Interviewer: The target is a Mitsuokella protein containing an HxlR-type helix-turn-helix domain, and its partner is a 63-residue minibinder.

The target sequence, possibly one domain of the protein, is: MFATNHAQGLYRGIEKYGGGSIRELTLRREAGGISHGTFVAARQELCELGLIAIERIARKPHYELINPVLAEVILARSKAIYEAGPEAVWSAKQAAKKSRLARESAKSDNSTDKSGNPSESAS

The starting binder is: SDRAILRAYLREIESAIRRPRSPALPSDRILARMLASNARHADDFGLTGDVARLQRMLRRRMQ

The predicted pose of the binder on its target:
């Protein structure tokens, strides 16, 4: 349960506008002037945490805040981790990376079953 | 505690599932996304059983 500082900033930007259709450049400014690449990664992180959903309506992203109570718990914990210092942040990032890799392994197994193509991710 | 906060919120979600649908309450789609979001973290909070029960209850109503 850890959100990077960029994901935290992006979440607060989406929250400020109440979700819906928000231009990328607006969200990048609200998140502290982040690059496109950082924005895409932070947005993906929020989706993987289950805190936002993105719907394409007329080929434009519409942002939905899924679980604001859970978001406040995760963001408060993440802020406290950042305040605890770089060792705590590093540990939290490693734990989050391990969890993400475990999910990608399970997803590949499911995709293989779904598509019928045999493949297997290394742990 | 974080667990108490999240457990209390699951009770709010349960209440919403048990009530008749209305514009003042989250839609079934939103409730399903909320529960899926909680399920991602349920083990961390010891709430796996609570979340699974609510997911089943919502699925029955959505039929």
């Amino acid at each position: 349960m850890f959100a990077t500082n960029h994901a935290q900033g992006l979440y607060r930007g989406i929250e400020k506008y109440g979700g819906g259709s928000i231009r990328e450049l607006t969200l990048r400014r609200e998140a502290g002037g982040i690059s496109h690449g950082t924005f895409v990664a932070a947005r993906q992180e929020l989706c993987e945490l289950g805190l936002i959903a993105i719907e394409r309506i007329a080929r434009k992203p519409h942002y939905e805040l899924i679980n604001p109570v859970l978001a406040e718990v995760i963001l408060a914990r993440s802020k406290a981790i950042y305040e605890a210092g770089p060792e705590a942040v590093w540990s939290a990032k490693q734990a989050a990376k391990k969890s993400r890799l475990a999910r990608e392994s399970a997803k590949s197994d499911n995709s293989t079953d779904k598509s019928g193509n045999p493949s297997e991710s290394a742990s | 505690s974080d667990r108490a906060i999240l457990r209390a919120y699951l009770r709010e979600i349960e209440s919403a599932i048990r009530r008749p649908r209305s514009p003042a309450l989250p839609s079934d789609r939103i409730l399903a996304r909320m529960l899926a979001s909680n399920a991602r973290h349920a083990d961390d909070f010891g709430l796996t059983g609570d979340v699974a029960r609510l997911q089943r209850m919502l699925r029955r109503r959505m039929q």

What is the site like?

Designer: All structures and binding outcomes here come from computation rather than measurement. The target offers a hydrophobic patch of M1, I66, V69, L70, V73 and I74, alongside acidic E55 and E64, polar N67, basic R77 and the backbone from E48 to G50. The binder's second helix makes most of the contacts, helped by its first. Each candidate is compared with the reference, the best design so far.

Interviewer: Suppose the binder acquires R to F at position 33. Which way would binding move?

Designer: Sharply downward, most likely. In the second helix, binder R33 forms salt bridges with target E55 and E64 and rests against A53 and I66. Phenylalanine cannot pair with those acids, which may explain why no reliable pose emerges.

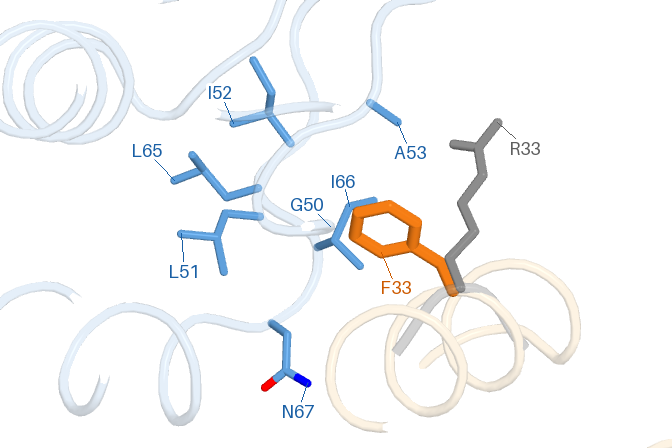
R to F at position 33, overlaid on the earlier pose near target A53 and I66, with the old side chain gray, the new orange and target residues blue. Dashes in these pictures mark polar contacts in a single prediction; some don't hold up in repeat predictions, and the text doesn't count them.

Interviewer: Is a candidate with R to Y at position 33 and H to I at position 41 worse at binding than the reference?

Designer: Yes, predicted to be far worse, with no dependable placement. Besides losing the arginine, it gives up binder H41, which nestles against target M1, L70 and I74 and hydrogen-bonds to the L49 backbone. Isoleucine's side chain cannot make that bond, but either replacement could be responsible.

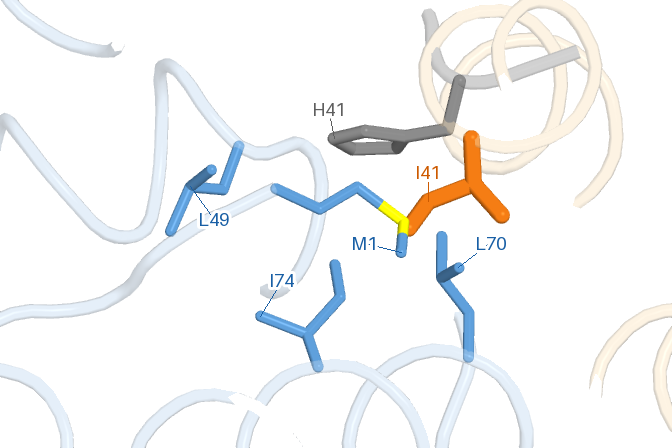
H to I at position 41, overlaid on the earlier pose near target M1, L49, L70 and I74.

Interviewer: Give a verdict on R to D at position 29: tighter, looser or the same?

Designer: Looser, by prediction. Binder R29 pairs with target E55 and E64, whereas aspartate finds no lasting partner, and binder R33 also slips off target I66. An acid probably suits this acidic edge poorly.

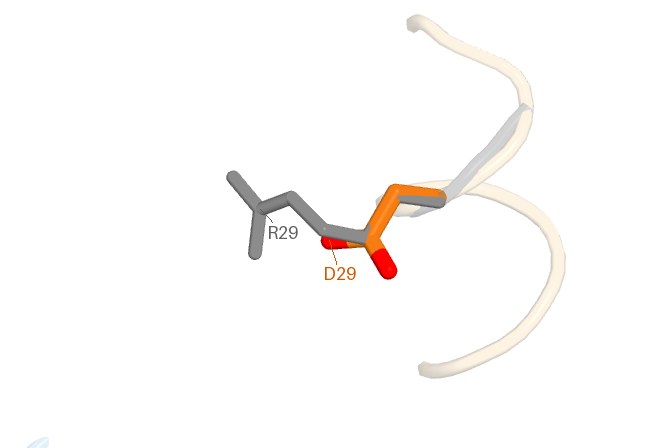
R to D at position 29, with the old binder overlaid on the new pose and no target residue close enough to draw.

Interviewer: Where would I to K at position 30 take binding?

Designer: Upward, most likely. Binder I30 only grazes target E64, while lysine forms a salt bridge with it. That pairing seems to outweigh a lost backbone hydrogen bond between binder M34 and target N67. This candidate becomes the reference.

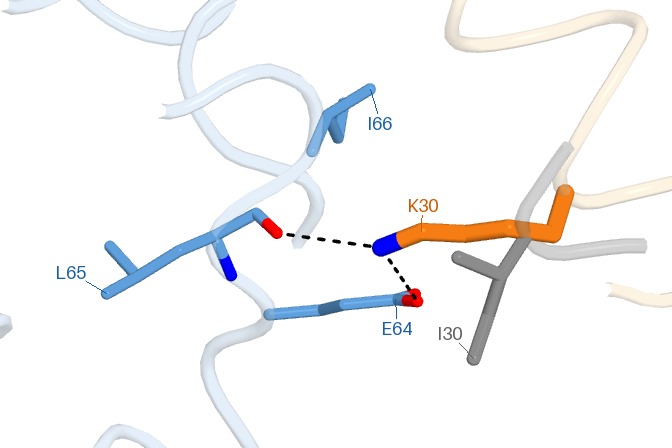
I to K at position 30, beside target E64, L65 and I66.

Interviewer: Does N to Q at position 38 make binding worse?

Designer: Yes, far worse in the prediction. Binder N38 hydrogen-bonds to target N67. Glutamine keeps the amide but extends it by one carbon, and the complex becomes uncertain. Perhaps the amide fits badly at that reach, though there is no trustworthy pose to confirm it.

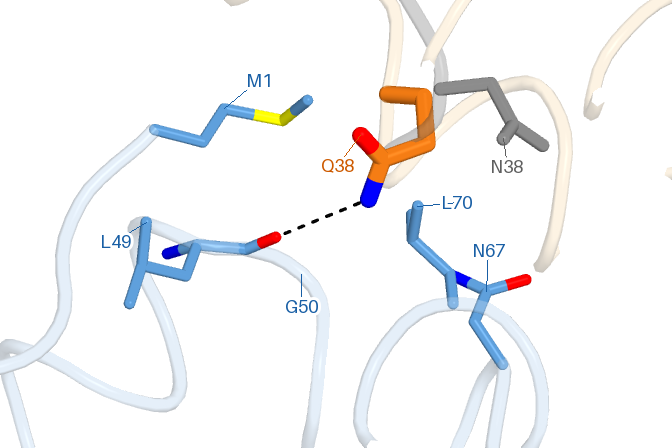
N to Q at position 38, near target L49, G50, N67 and L70.

Interviewer: Tighter, looser or the same for R to A at position 56?

Designer: About the same, as modelled. Neither side chain at this third-helix position holds on to the target. Elsewhere, binder S37 and H41 gain packing while M34 and R40 lose some. The reference stands.

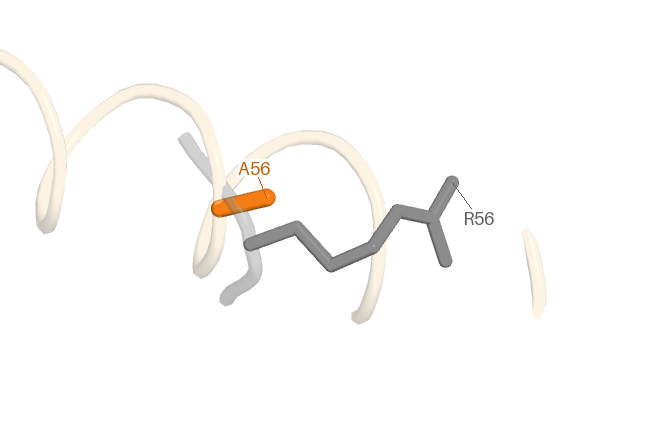
R to A at position 56, with no target residue near enough to show.

Interviewer: Imagine D to Y at position 2 together with S to Y at position 37. Which way does binding go?

Designer: Steeply down, most likely, with no convincing pose. In the first helix, binder D2 touches target V73 and forms a salt bridge with R77. Binder S37 sits against target G50, hydrogen-bonding to its backbone and to N67. Lost charge pairing or crowding by a large ring could each explain it.

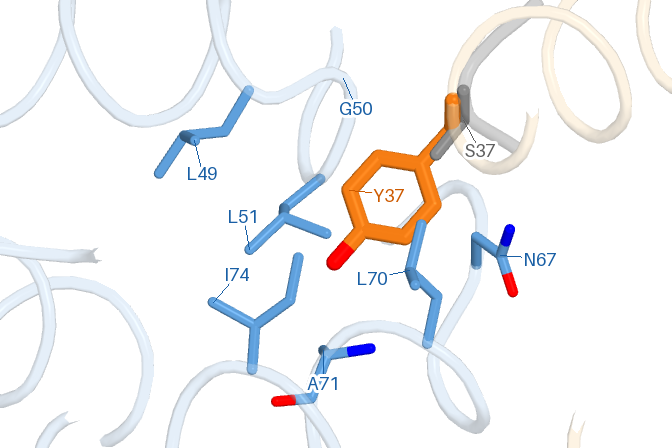
S to Y at position 37, overlaid on the earlier pose near target L49, G50, N67 and L70.

Interviewer: Is H to D at position 41 worse than the reference?

Designer: Yes, predicted binding is far worse, and the binder cannot be placed with confidence. Histidine combines packing on target M1, L70 and I74 with a bond to the L49 backbone. Aspartate would put a short, charged group in that greasy setting, probably at a high cost in shedding water.

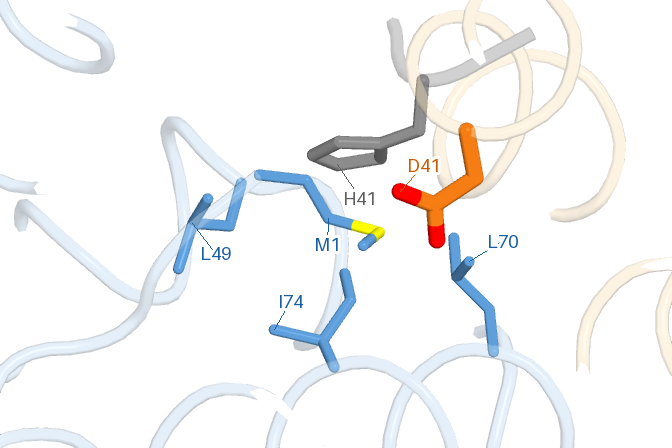
H to D at position 41, overlaid on the earlier pose among target M1, L49, L70 and I74.

Interviewer: What is the verdict on N to H at position 38?

Designer: Much the same predicted binding. Histidine preserves the hydrogen bond to target N67, which regains its bond with binder M34 and loses one with binder S37. So size alone seems not to explain the glutamine result. The reference keeps asparagine.

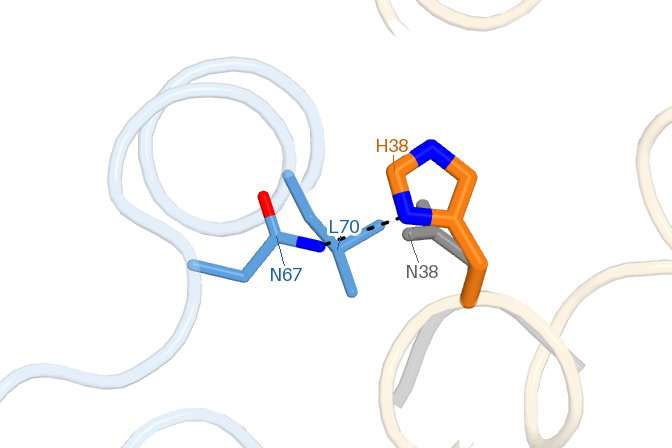
N to H at position 38, beside target N67 and L70.

Interviewer: If the reference acquires Y to D at position 9 and D to P at position 43, where does binding move?

Designer: Upward, most likely. In the first helix, binder Y9 leans on target N67 and V69; aspartate keeps the V69 contact and hydrogen-bonds to N67. Binder S37 and N38 lose their bonds to that residue, and binder R40 stops packing against target R103. Position 43, in the second helix, has no steady contact before or after. Neither replacement can take sole credit, and both enter the reference.

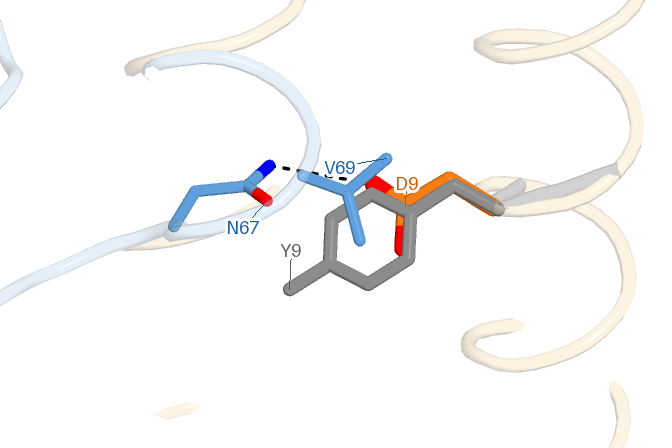
Y to D at position 9 near target N67 and V69, with the old binder overlaid on the new pose.

Interviewer: Is binding worse with R to M at position 40 and D to R at position 44?

Designer: Yes, it is computed to be worse. Methionine keeps binder R40's contact with target L49 but drops its hydrogen bond to the E48 backbone. Position 44 touches target M1 either way, and binder N38 recovers its bond to target N67. The missing backbone bond is a plausible cause, but the charge reversal could matter too.

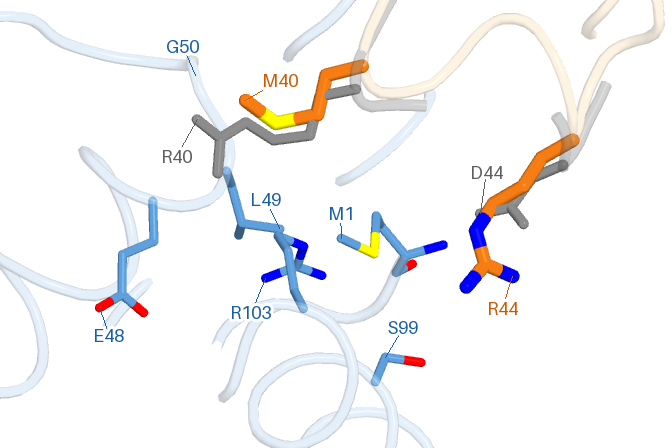
R to M at position 40 and D to R at position 44, near target M1, E48, L49 and R103.

Interviewer: And R to E at position 7: tighter, looser or the same?

Designer: About the same, by prediction. This first-helix position has no persistent target contact with either charge. Binder H41 gains packing against target L49, but the replacement is not kept.

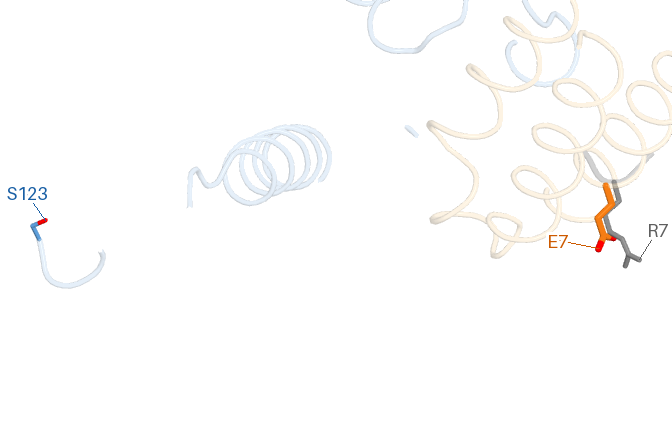
R to E at position 7, with target S123.

Interviewer: Which direction would N to L at position 38 send binding?

Designer: Upward, most likely. In this reference, binder N38 only brushes target N67 and L70, whereas leucine settles against L70. A nonpolar side chain appears to suit that neighbor better than glutamine or histidine, although those belong to an earlier reference. Leucine is carried forward.

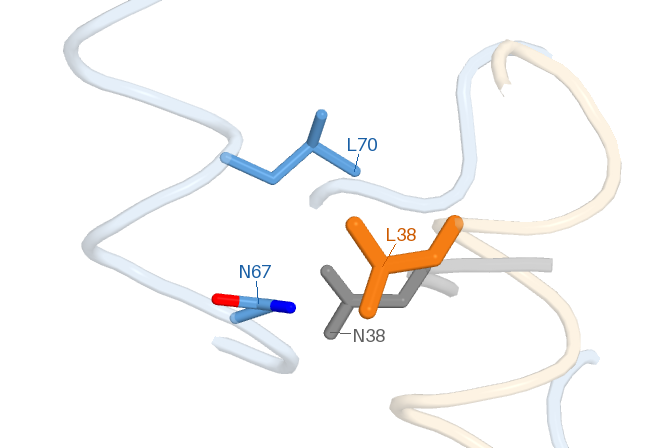
N to L at position 38, beside target N67 and L70.

Interviewer: Is the candidate with A to R at position 32 worse?

Designer: No, the predictions are comparable. Neither residue at this second-helix position steadily engages the target. Binder R29 gains a salt bridge with target E55, without evident benefit, and the reference stays.

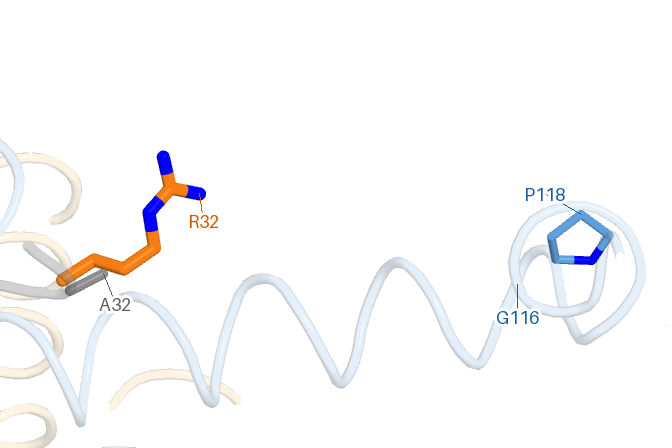
A to R at position 32, with target G116 and P118.

Interviewer: Your verdict on D to F at position 9?

Designer: Looser, as modelled. Phenylalanine lies against target N67 and V69 but cannot make aspartate's hydrogen bond to N67. Binder M34 regains its backbone bond there, yet an aromatic ring at position 9 seems the poorer fit.

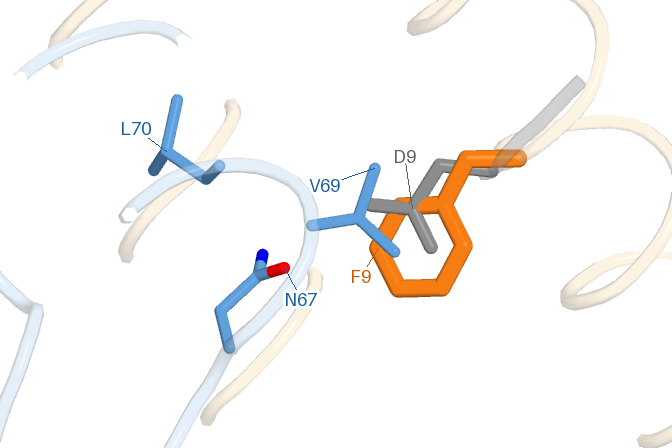
D to F at position 9, beside target N67, V69 and L70.

Interviewer: Suppose I to L at position 5 comes with R to H at position 33. Where does binding go?

Designer: Far downward, most likely. Position 5 touches target V73 either way. Histidine, shorter and mostly neutral, loses arginine's salt bridge and scarcely reaches target E64 and I66. Binder K30 and M34 also lose their packing on I66. That points toward position 33, as the earlier phenylalanine there does, without clearing the leucine.

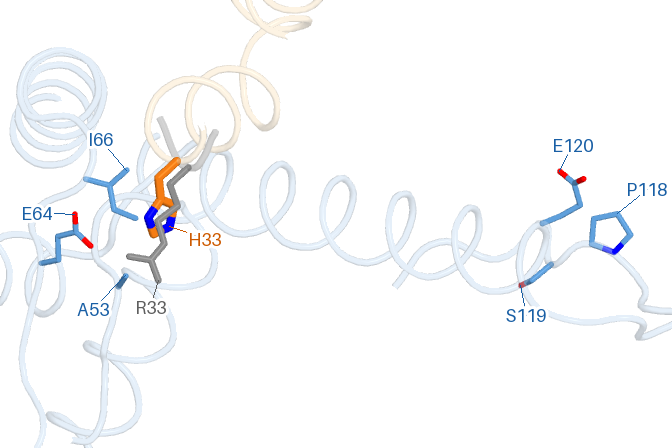
R to H at position 33, near target A53, E64 and I66.

Interviewer: Is D to S at position 9 worse than the reference?

Designer: No, they are expected to bind comparably. Serine keeps the contact with target V69 but not the bond to N67. Binder R33 gains a salt bridge to target E55, while binder K30 loses packing on target I66. Being small and polar may matter more here than that particular bond. Aspartate stays.

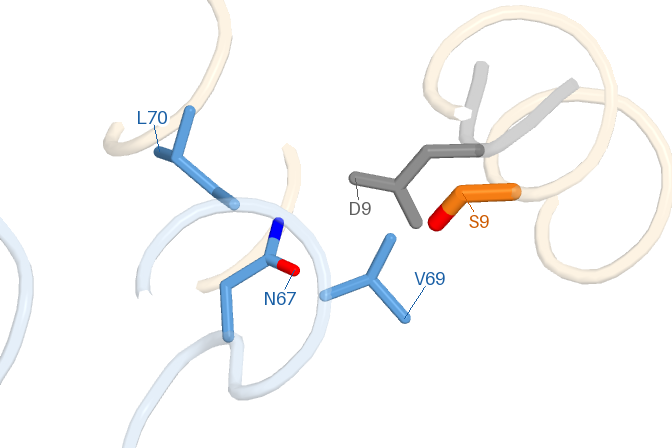
D to S at position 9, beside target N67, V69 and L70.

Interviewer: Tighter, looser or the same for L to M at position 6 with R to T at position 40?

Designer: Far looser, by prediction. Methionine retains leucine's contacts with target L70 and V73. Threonine still touches target R103 and removes a positive charge near it, but loses the bond to the E48 backbone. Packing also disappears between binder K30 and target I66, and between binder F45 and target R77. Losing R40 is again suspect, though never examined alone.

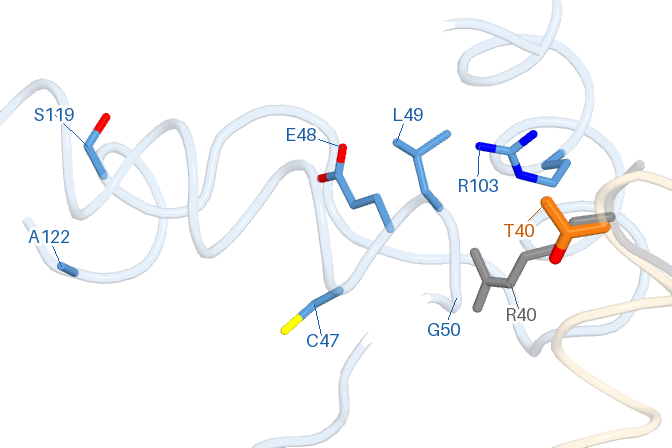
R to T at position 40, near target E48, L49 and R103.

Interviewer: Which design is best overall?

Designer: The one combining Y to D at position 9, I to K at position 30, N to L at position 38 and D to P at position 43. It is predicted to bind far better than the start, with a confidently modelled interface.

Its sequence is: SDRAILRADLREIESAIRRPRSPALPSDRKLARMLASLARHAPDFGLTGDVARLQRMLRRRMQ

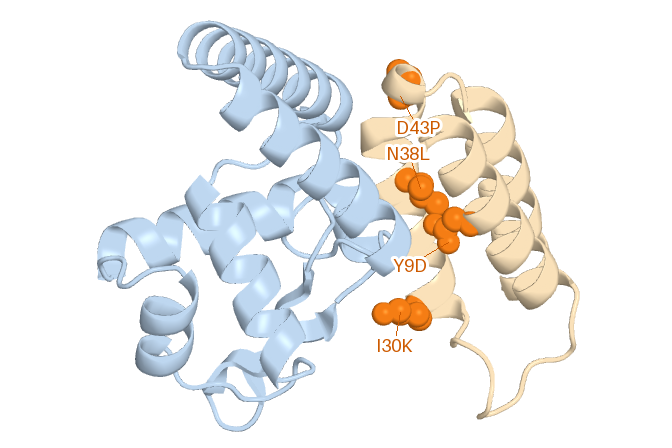
The final complex, with the target pale blue, the binder pale orange and side chains that differ from the start as orange spheres.

Interviewer: What does this target want from a binder?

Designer: The predictions favor long, positive side chains at binder positions 30 and 33, facing target E64, with K30 also bonding to the backbone of target L65 and I66. They favor hydrophobic cover from binder I5, L6, M34, L38 and F45 across target M1, I66, L70 and V73, with binder D2 pairing with target R77. Binder H41 supplies both packing and a backbone hydrogen bond, and R40 appears useful for reaching the target's E48 backbone. Small polar residues seem to suit position 9 and, less certainly, position 37.

They disfavor acids at binder positions 29 and 41, rings in place of R33, glutamine at 38 and phenylalanine at 9. The replacements at 7, 32 and 56, which make no steady target contact, leave predicted binding about where it is.